Designing a minibinder against a bacterial sensor kinase

The target is a putative two-component sensor histidine kinase from Rhodocyclales, possibly just one domain of it.

Target sequence: MRILVIDDDVDGADALAALLTQSGHDVEVAYEGSQALGLSFAAEAAIVDLTMPAMDGFEVARRLRQAYGASLRLIAFSGHDDDVTKRRVKVDFDGYLRKPASLADIYKALQR

Starting binder, 67 residues: MRLRIKLLASYDNGDPERLVRVVRVRSGDRVSFLVFVSSKDDDEEEVLEKAKELLKRRYGDAEVEVE

This is the structural model for those sequences.
């Protein structure tokens, strides 16, 4: 599967990308939203970190949806799980991962 | 050969006693990653020593240092 990881935490993004690559996926990393939106990568899924202080992960997700349409599976990756955040996630995303995520949770979120 | 390593992340994989470790391995300008399981009780130093052992077994005559 072609997966885009969007997270401004370089070490965390690289670790997740390495893990997914070892699982047989083709992975690109973007450390900021403009980088993600500028890539010529035909992503089938995107994991978008919502806890990035300098970047609105919801805006990034909406722009990715505009570019890819329904073919892209958008997964929110968040340390916040309050009801407001969960409701906003349901509007813009197809899936949700709570930080910290287990491998089982990551694999389950990529399926569907 | 000279390798430099850094522990980037650890993941819960459903095993109550172990974590999946992701270690970045740098050789000059080349970057690769080592993914392995170890005890949840390992501190970072213990994880990196295990990573060094795996790399020395794989590459034999490697000098491995922590970033």
């Amino acid at each position: 599967m072609r997966i885009l990881v969007i997270d401004d935490d370089v070490d965390g993004a690289d670790a997740l990308a390495a893990l997914l690559t070892q699982s047989g996926h083709d992975v690109e990393v973007a450390y900021e939203g403009s980088q993600a939106l500028g890539l010529s990568f035909a992503a089938e899924a995107a994991i978008v970190d919502l806890t990035m202080p300098a970047m609105d992960g919801f805006e990034v997700a909406r722009r990715l949806r505009q570019a890819y349409g329904a073919s892209l599976r958008l997964i929110a990756f968040s340390g916040h799980d309050d009801d407001v955040t969960k409701r906003r996630v349901k509007v813009d995303f197809d899936g949700y991962l709570r930080k910290p995520a287990s491998l089982a949770d990551i694999y389950k979120a990529l399926q569907r | 050969m000279r390798l430099r390593i850094k522990l980037l992340a650890s993941y819960d994989n459903g095993d109550p006693e172990r974590l999946v470790r992701v270690v970045r391995v740098r050789s000059g300008d080349r970057v690769s990653f080592l993914v392995f399981v170890s005890s949840k009780d390992d501190d970072e130093e213990e994880v990196l020593e295990k990573a060094k052992e795996l790399l020395k077994r794989r590459y034999g005559d490697a000098e491995v240092e922590v970033e």

The site comprises target helix residues D11, G12, D14, A15, L16, A18, L19, Q22, L103 and I106, with loop residues A101 and S102. All structures and binding effects here are computed, and none has been tested experimentally. Each trial mutates the current lead, the best binder so far.

Trial 1. Problem: Binder K6 forms a salt bridge with target D11. Binder Y11 hydrogen-bonds to the target's L16 backbone and touches its L19, L103 and I106, while binder V20 meets target L103. What do K6R, Y11W and V20L do together? Solution: Predicted binding is greatly reduced, and the mutations are dropped. No reliable pose emerges. Larger side chains may crowd the hydrophobic patch, though no single mutation can be blamed.

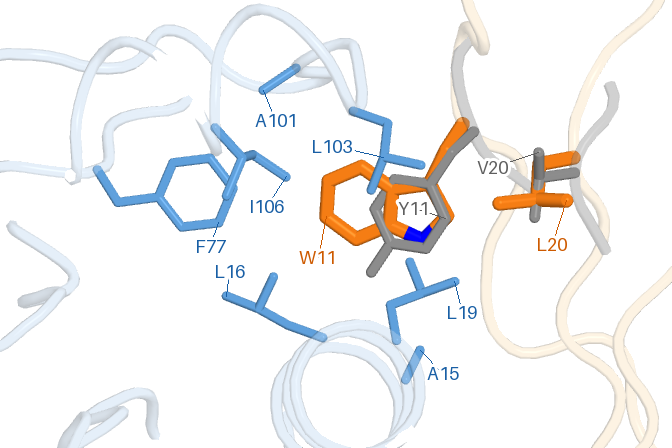
Y11W and V20L near target L16, L19, L103 and I106, with old side chains gray, new ones orange and target residues blue. These views use one predicted model apiece and draw its polar contacts as dashes; the text follows the consensus of the predictions, so the two can differ.

Trial 2. Problem: What happens when K6Y alone replaces the strand 1 lysine paired with target D11? Solution: The binder is predicted to bind worse, so K6 stays. Its placement becomes uncertain, probably because neutral tyrosine cannot form the salt bridge.

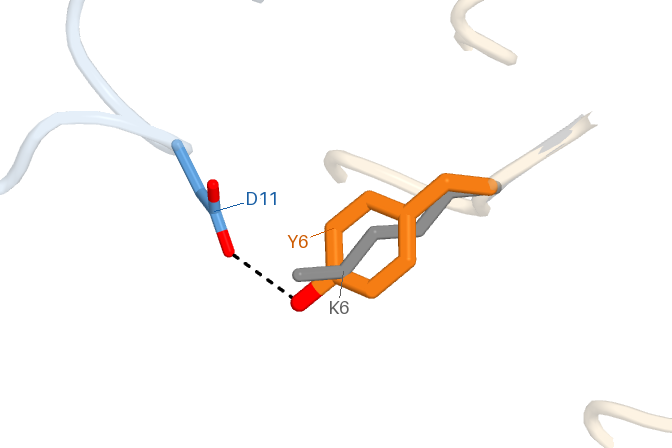
K6Y beside target D11.

Trial 3. Problem: K52, in the binder's helix, has no steady target contact. Does K52R matter? Solution: Predicted binding is essentially unchanged, and the current lead stands. Arginine keeps the charge and likewise makes no lasting contact.

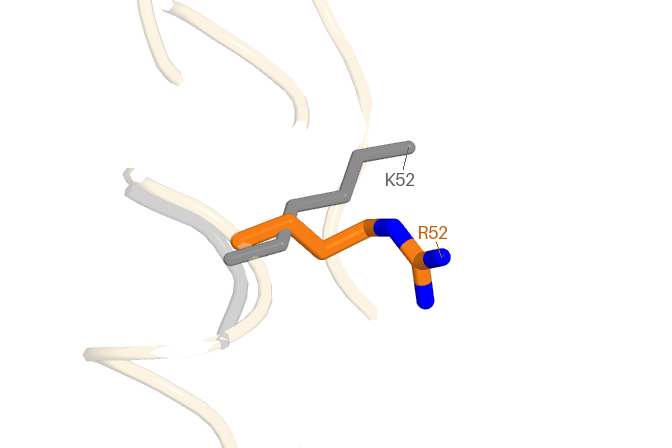
K52R, with no target residue close enough to draw.

Trial 4. Problem: F33, on binder strand 3, rests against target D14 and A18, while K50 in the helix has no stable contact. What follows from F33Y with K50V? Solution: The modelled interface improves, and both mutations enter the current lead. Y33 touches only target A18, and V50 gains no partner, so the contacts do not explain the gain.

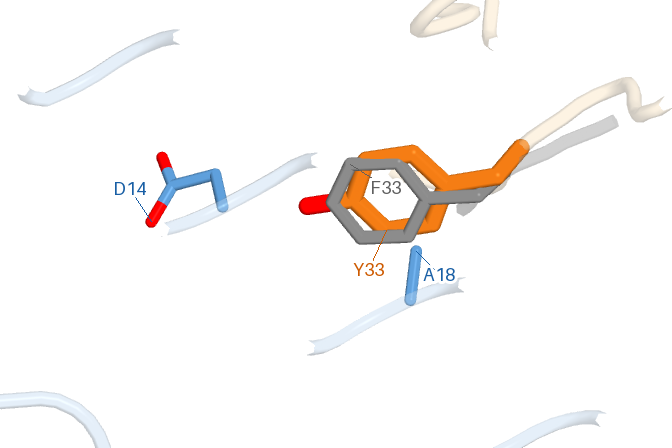
F33Y beside target D14 and A18.

Trial 5. Problem: Binder loop residue D12 touches target S102 and shares a backbone hydrogen bond with target L103. V22, on strand 2, meets target A15 and L19. How does D12S with V22L fare? Solution: The modelled interface deteriorates sharply, and neither is kept. The binder has no dependable position. Leucine may be too long to fit against the target helix, but serine could also disturb the loop.

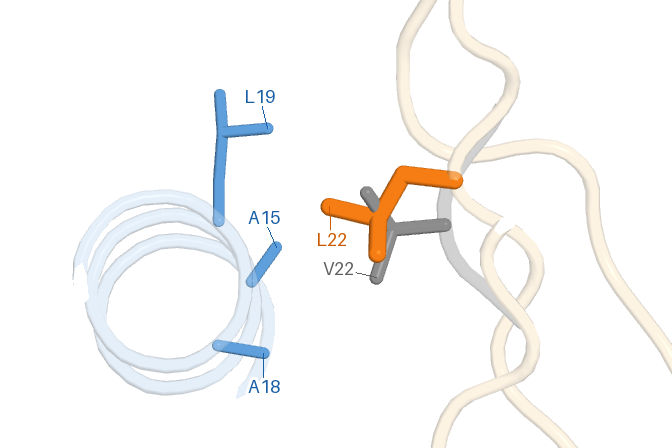
V22L facing target A15, A18 and L19.

Trial 6. Problem: What does D12Y alone do at that loop position beside target S102 and L103? Solution: The modelled interaction holds about level, and D12 remains. Tyrosine loses the S102 contact but retains the hydrogen bond to L103, suggesting that the backbone matters more here than the side chain.

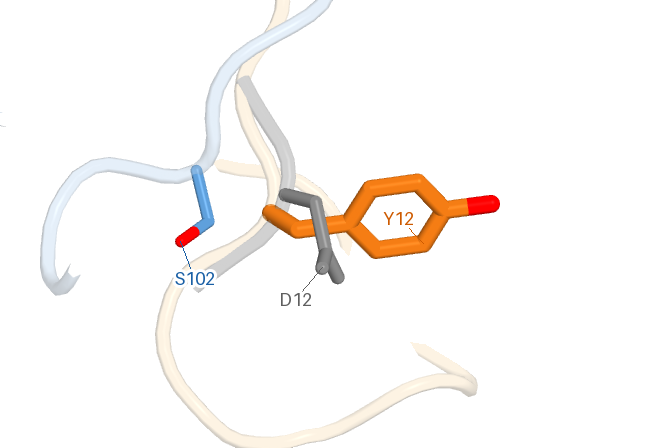
D12Y beside target S102.

Trial 7. Problem: Binder Y11 reaches target L16, L19, L103 and I106. Binder V22 touches target A15 and L19, and binder V35 touches target L19 and Q22. What comes of Y11I, V22Y and V35Y? Solution: The modelled interaction gets much weaker, and the set is discarded. No trustworthy complex appears. Isoleucine lacks tyrosine's reach and hydroxyl, and the new rings may be too bulky for the valine positions.

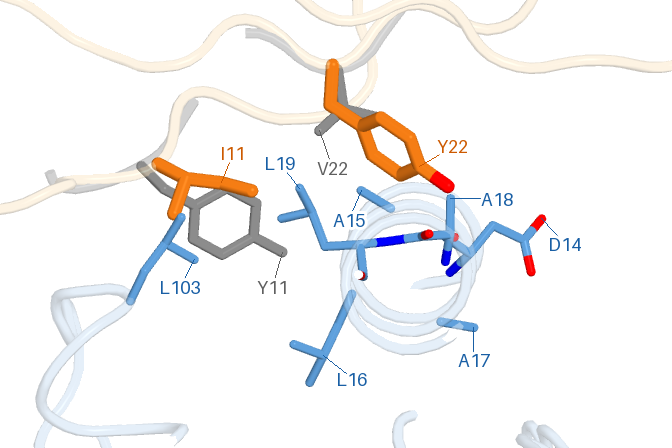
Y11I and V22Y, laid onto the earlier design's pose, near target A15, L16, L19 and L103.

Trial 8. Problem: Binder L8 lies against target D11, D14 and A15. Binder R24 grazes target D11 and D14, and binder Y33 meets target A18. What is the effect of L8M, R24E and Y33H? Solution: This combination is expected to hurt badly and is left behind. H33 still touches target A18, but M8 retains only D11, and E24 puts a negative charge near D14. Lost packing and charge repulsion are both plausible causes.

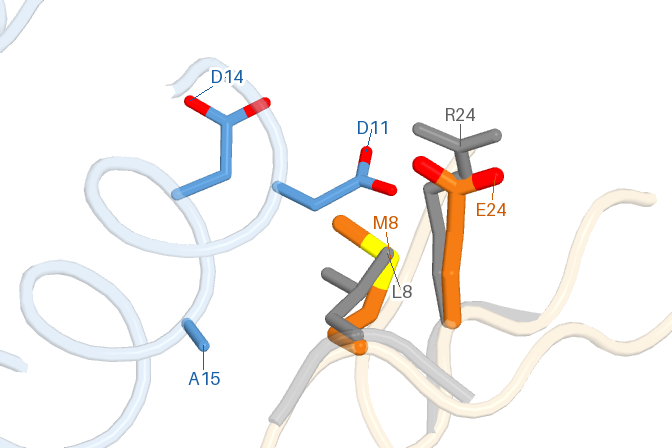
L8M and R24E near target D11, D14 and A15.

Trial 9. Problem: D12E lengthens the binder's acidic side chain next to target S102 and L103. How does the interface respond? Solution: Predicted binding stays about the same, so the current lead keeps D12. Glutamate preserves both the S102 contact and the backbone bond, again suggesting a tolerant position.

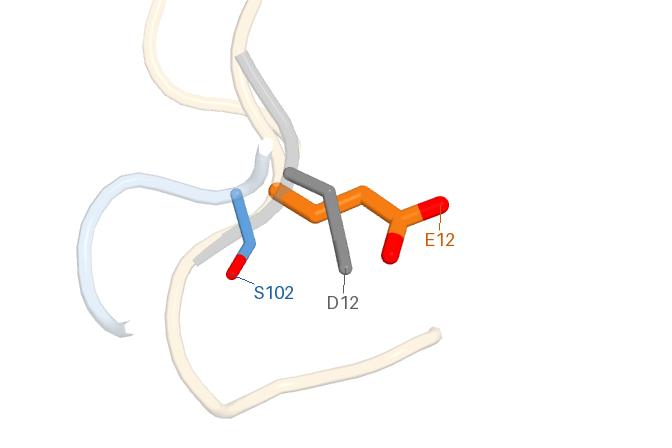
D12E beside target S102.

Trial 10. Problem: Binder loop residue N13 touches target L103. What does N13F do? Solution: Predicted binding is improved, and F13 joins the current lead. The partner is still L103, but a nonpolar ring probably covers that leucine better than a polar amide does.

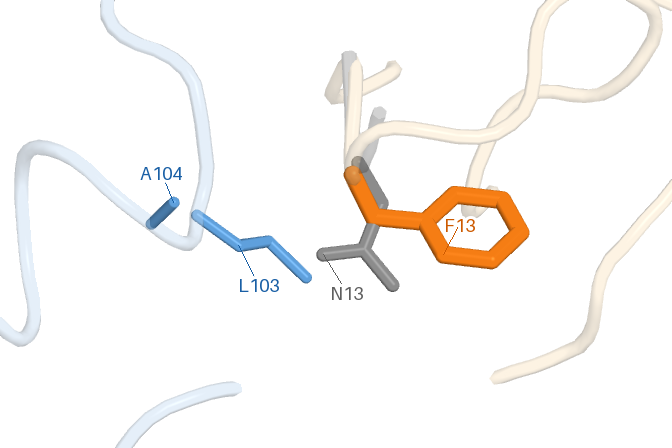
N13F near target L103 and A104.

Trial 11. Problem: Binder K6 pairs with target D11, binder L8 covers target D11, D14 and A15, and binder R24 brushes both aspartates. What results from K6R, L8G and R24E? Solution: The variant is predicted to bind far worse and is set aside. Its docking is unresolved. Glycine removes a packing side chain and may loosen the strand, while glutamate could repel the aspartates.

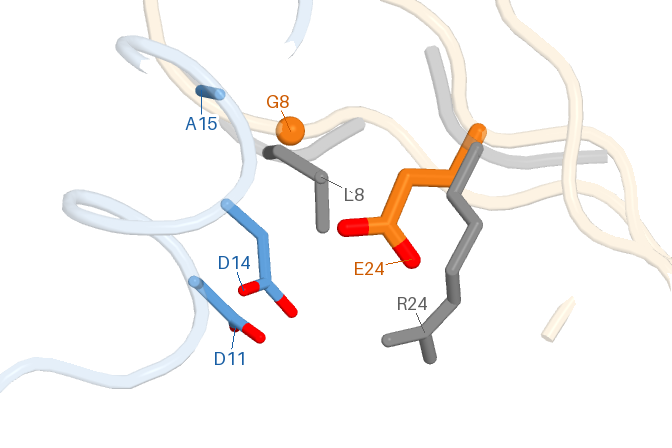
L8G and R24E, laid onto the earlier design's pose, near target D11, D14 and A15.

Trial 12. Problem: Y33F restores the binder's original ring where tyrosine touches target A18. Does that change anything? Solution: The modelled interaction is about as strong as before, and Y33 is retained. Phenylalanine also contacts A18, so the hydroxyl seems dispensable. K50V may therefore have contributed in trial 4, though it is never tested alone.

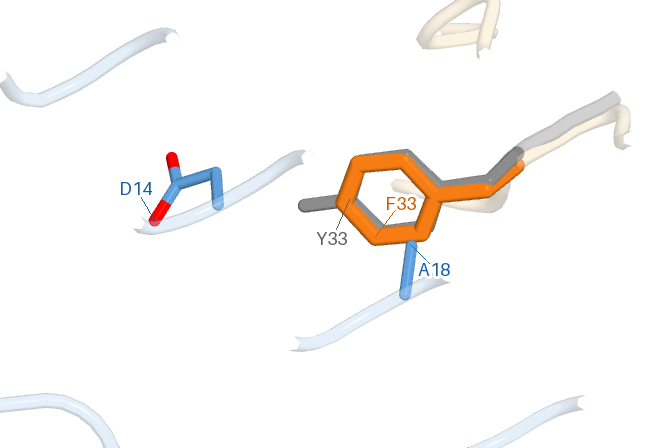
Y33F beside target D14 and A18.

Trial 13. Problem: Binder D12 adjoins target S102 and L103, binder R24 lightly contacts target D11 and D14, and binder Y33 rests on target A18. How do D12F, R24N and Y33K perform? Solution: Predicted binding falls steeply, and none is adopted. The model cannot place the binder with confidence. Since position 12 tolerates tyrosine, losing the charge at 24 or the ring at 33 seems the likelier cause.

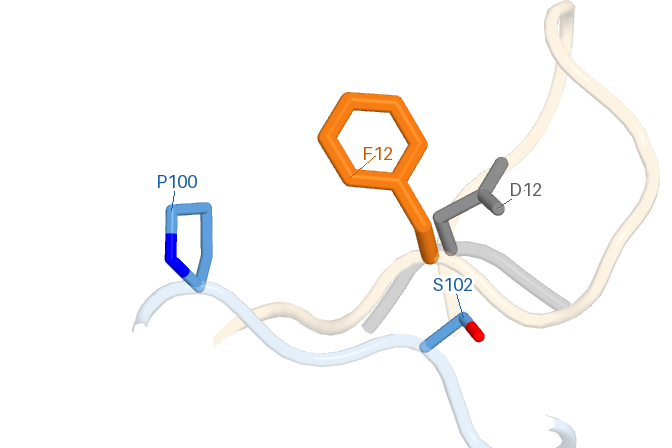
D12F near target P100 and S102.

Trial 14. Problem: V37, on binder strand 3, has no consistent target partner. What does V37K do? Solution: The modelled interface is little changed, and V37 stays. Lysine finds no steady partner either, which probably explains the indifference.

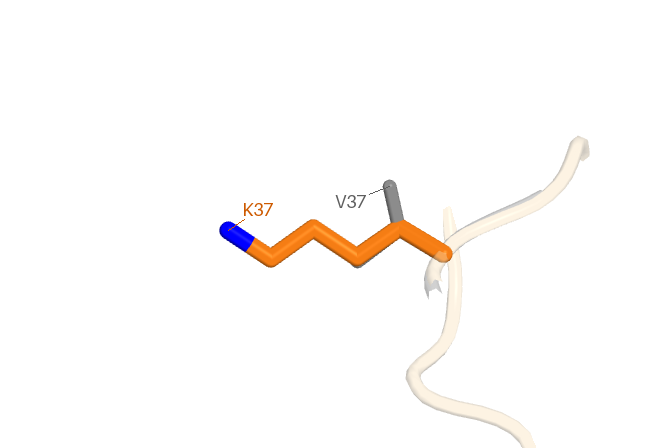
V37K, with no target residue within drawing range.

Trial 15. Problem: Binder R24 skims target D11 and D14, and binder Y33 touches target A18. What if R24I and Y33R move the arginine from one position to the other? Solution: The modelled interaction weakens greatly, and the current lead is unaltered. No convincing pose remains. Isoleucine cannot complement the aspartates, and arginine may cover alanine poorly, but these effects are not separated.

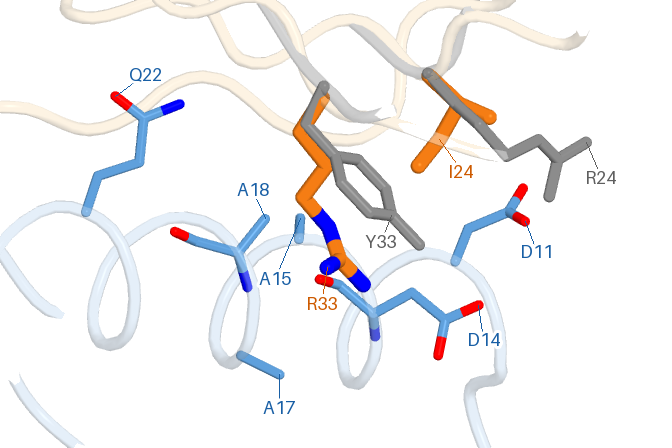
R24I and Y33R, laid onto the earlier design's pose, near target D11, D14, A18 and Q22.

Trial 16. Problem: Binder D29 in a loop, R57 in the helix and V66 on strand 4 all lack steady target contacts. What do D29S, R57E and V66P do? Solution: Together they are expected to help, and all enter the current lead. None gains a lasting contact, so any benefit is presumably indirect, perhaps through the binder's fold.

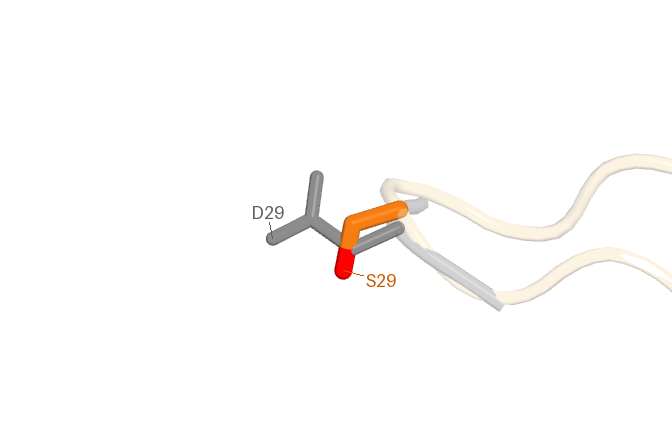
D29S, with no target residue near enough to show.

The best design overall carries N13F, D29S, F33Y, K50V, R57E and V66P. It is predicted to bind far better than the starting binder, with a confidently modelled interface.

Final sequence: MRLRIKLLASYDFGDPERLVRVVRVRSGSRVSYLVFVSSKDDDEEEVLEVAKELLKERYGDAEVEPE

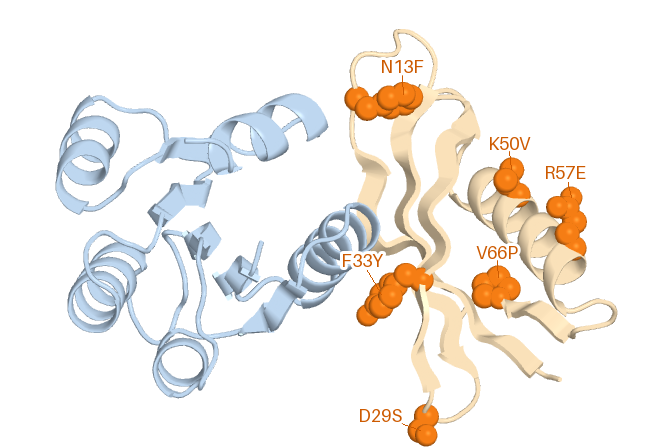
The final complex, with the target pale blue, the binder pale orange and side chains that differ from the start as orange spheres.

For this target, the predictions favor positive charge at binder positions 6 and 24, both of which form salt bridges with target D11 in the final model. They favor nonpolar cover for target L103 from binder Y11, F13 and V20, with Y11 also hydrogen-bonding to the target's L16 backbone. Along the target helix, they favor binder L8 over D11, D14 and A15, compact valines at 22 and 35 against A15 and Q22, and tyrosine or phenylalanine at 33 against A18. Binder position 12 accepts aspartate, glutamate or tyrosine, each keeping the backbone bond to target L103.

The predictions argue against tyrosine at binder position 6. More tentatively, because these mutations come only in groups, they discourage an acid or neutral residue at 24, replacing L8 or Y11, enlarging the interface valines, and putting histidine, lysine or arginine at 33.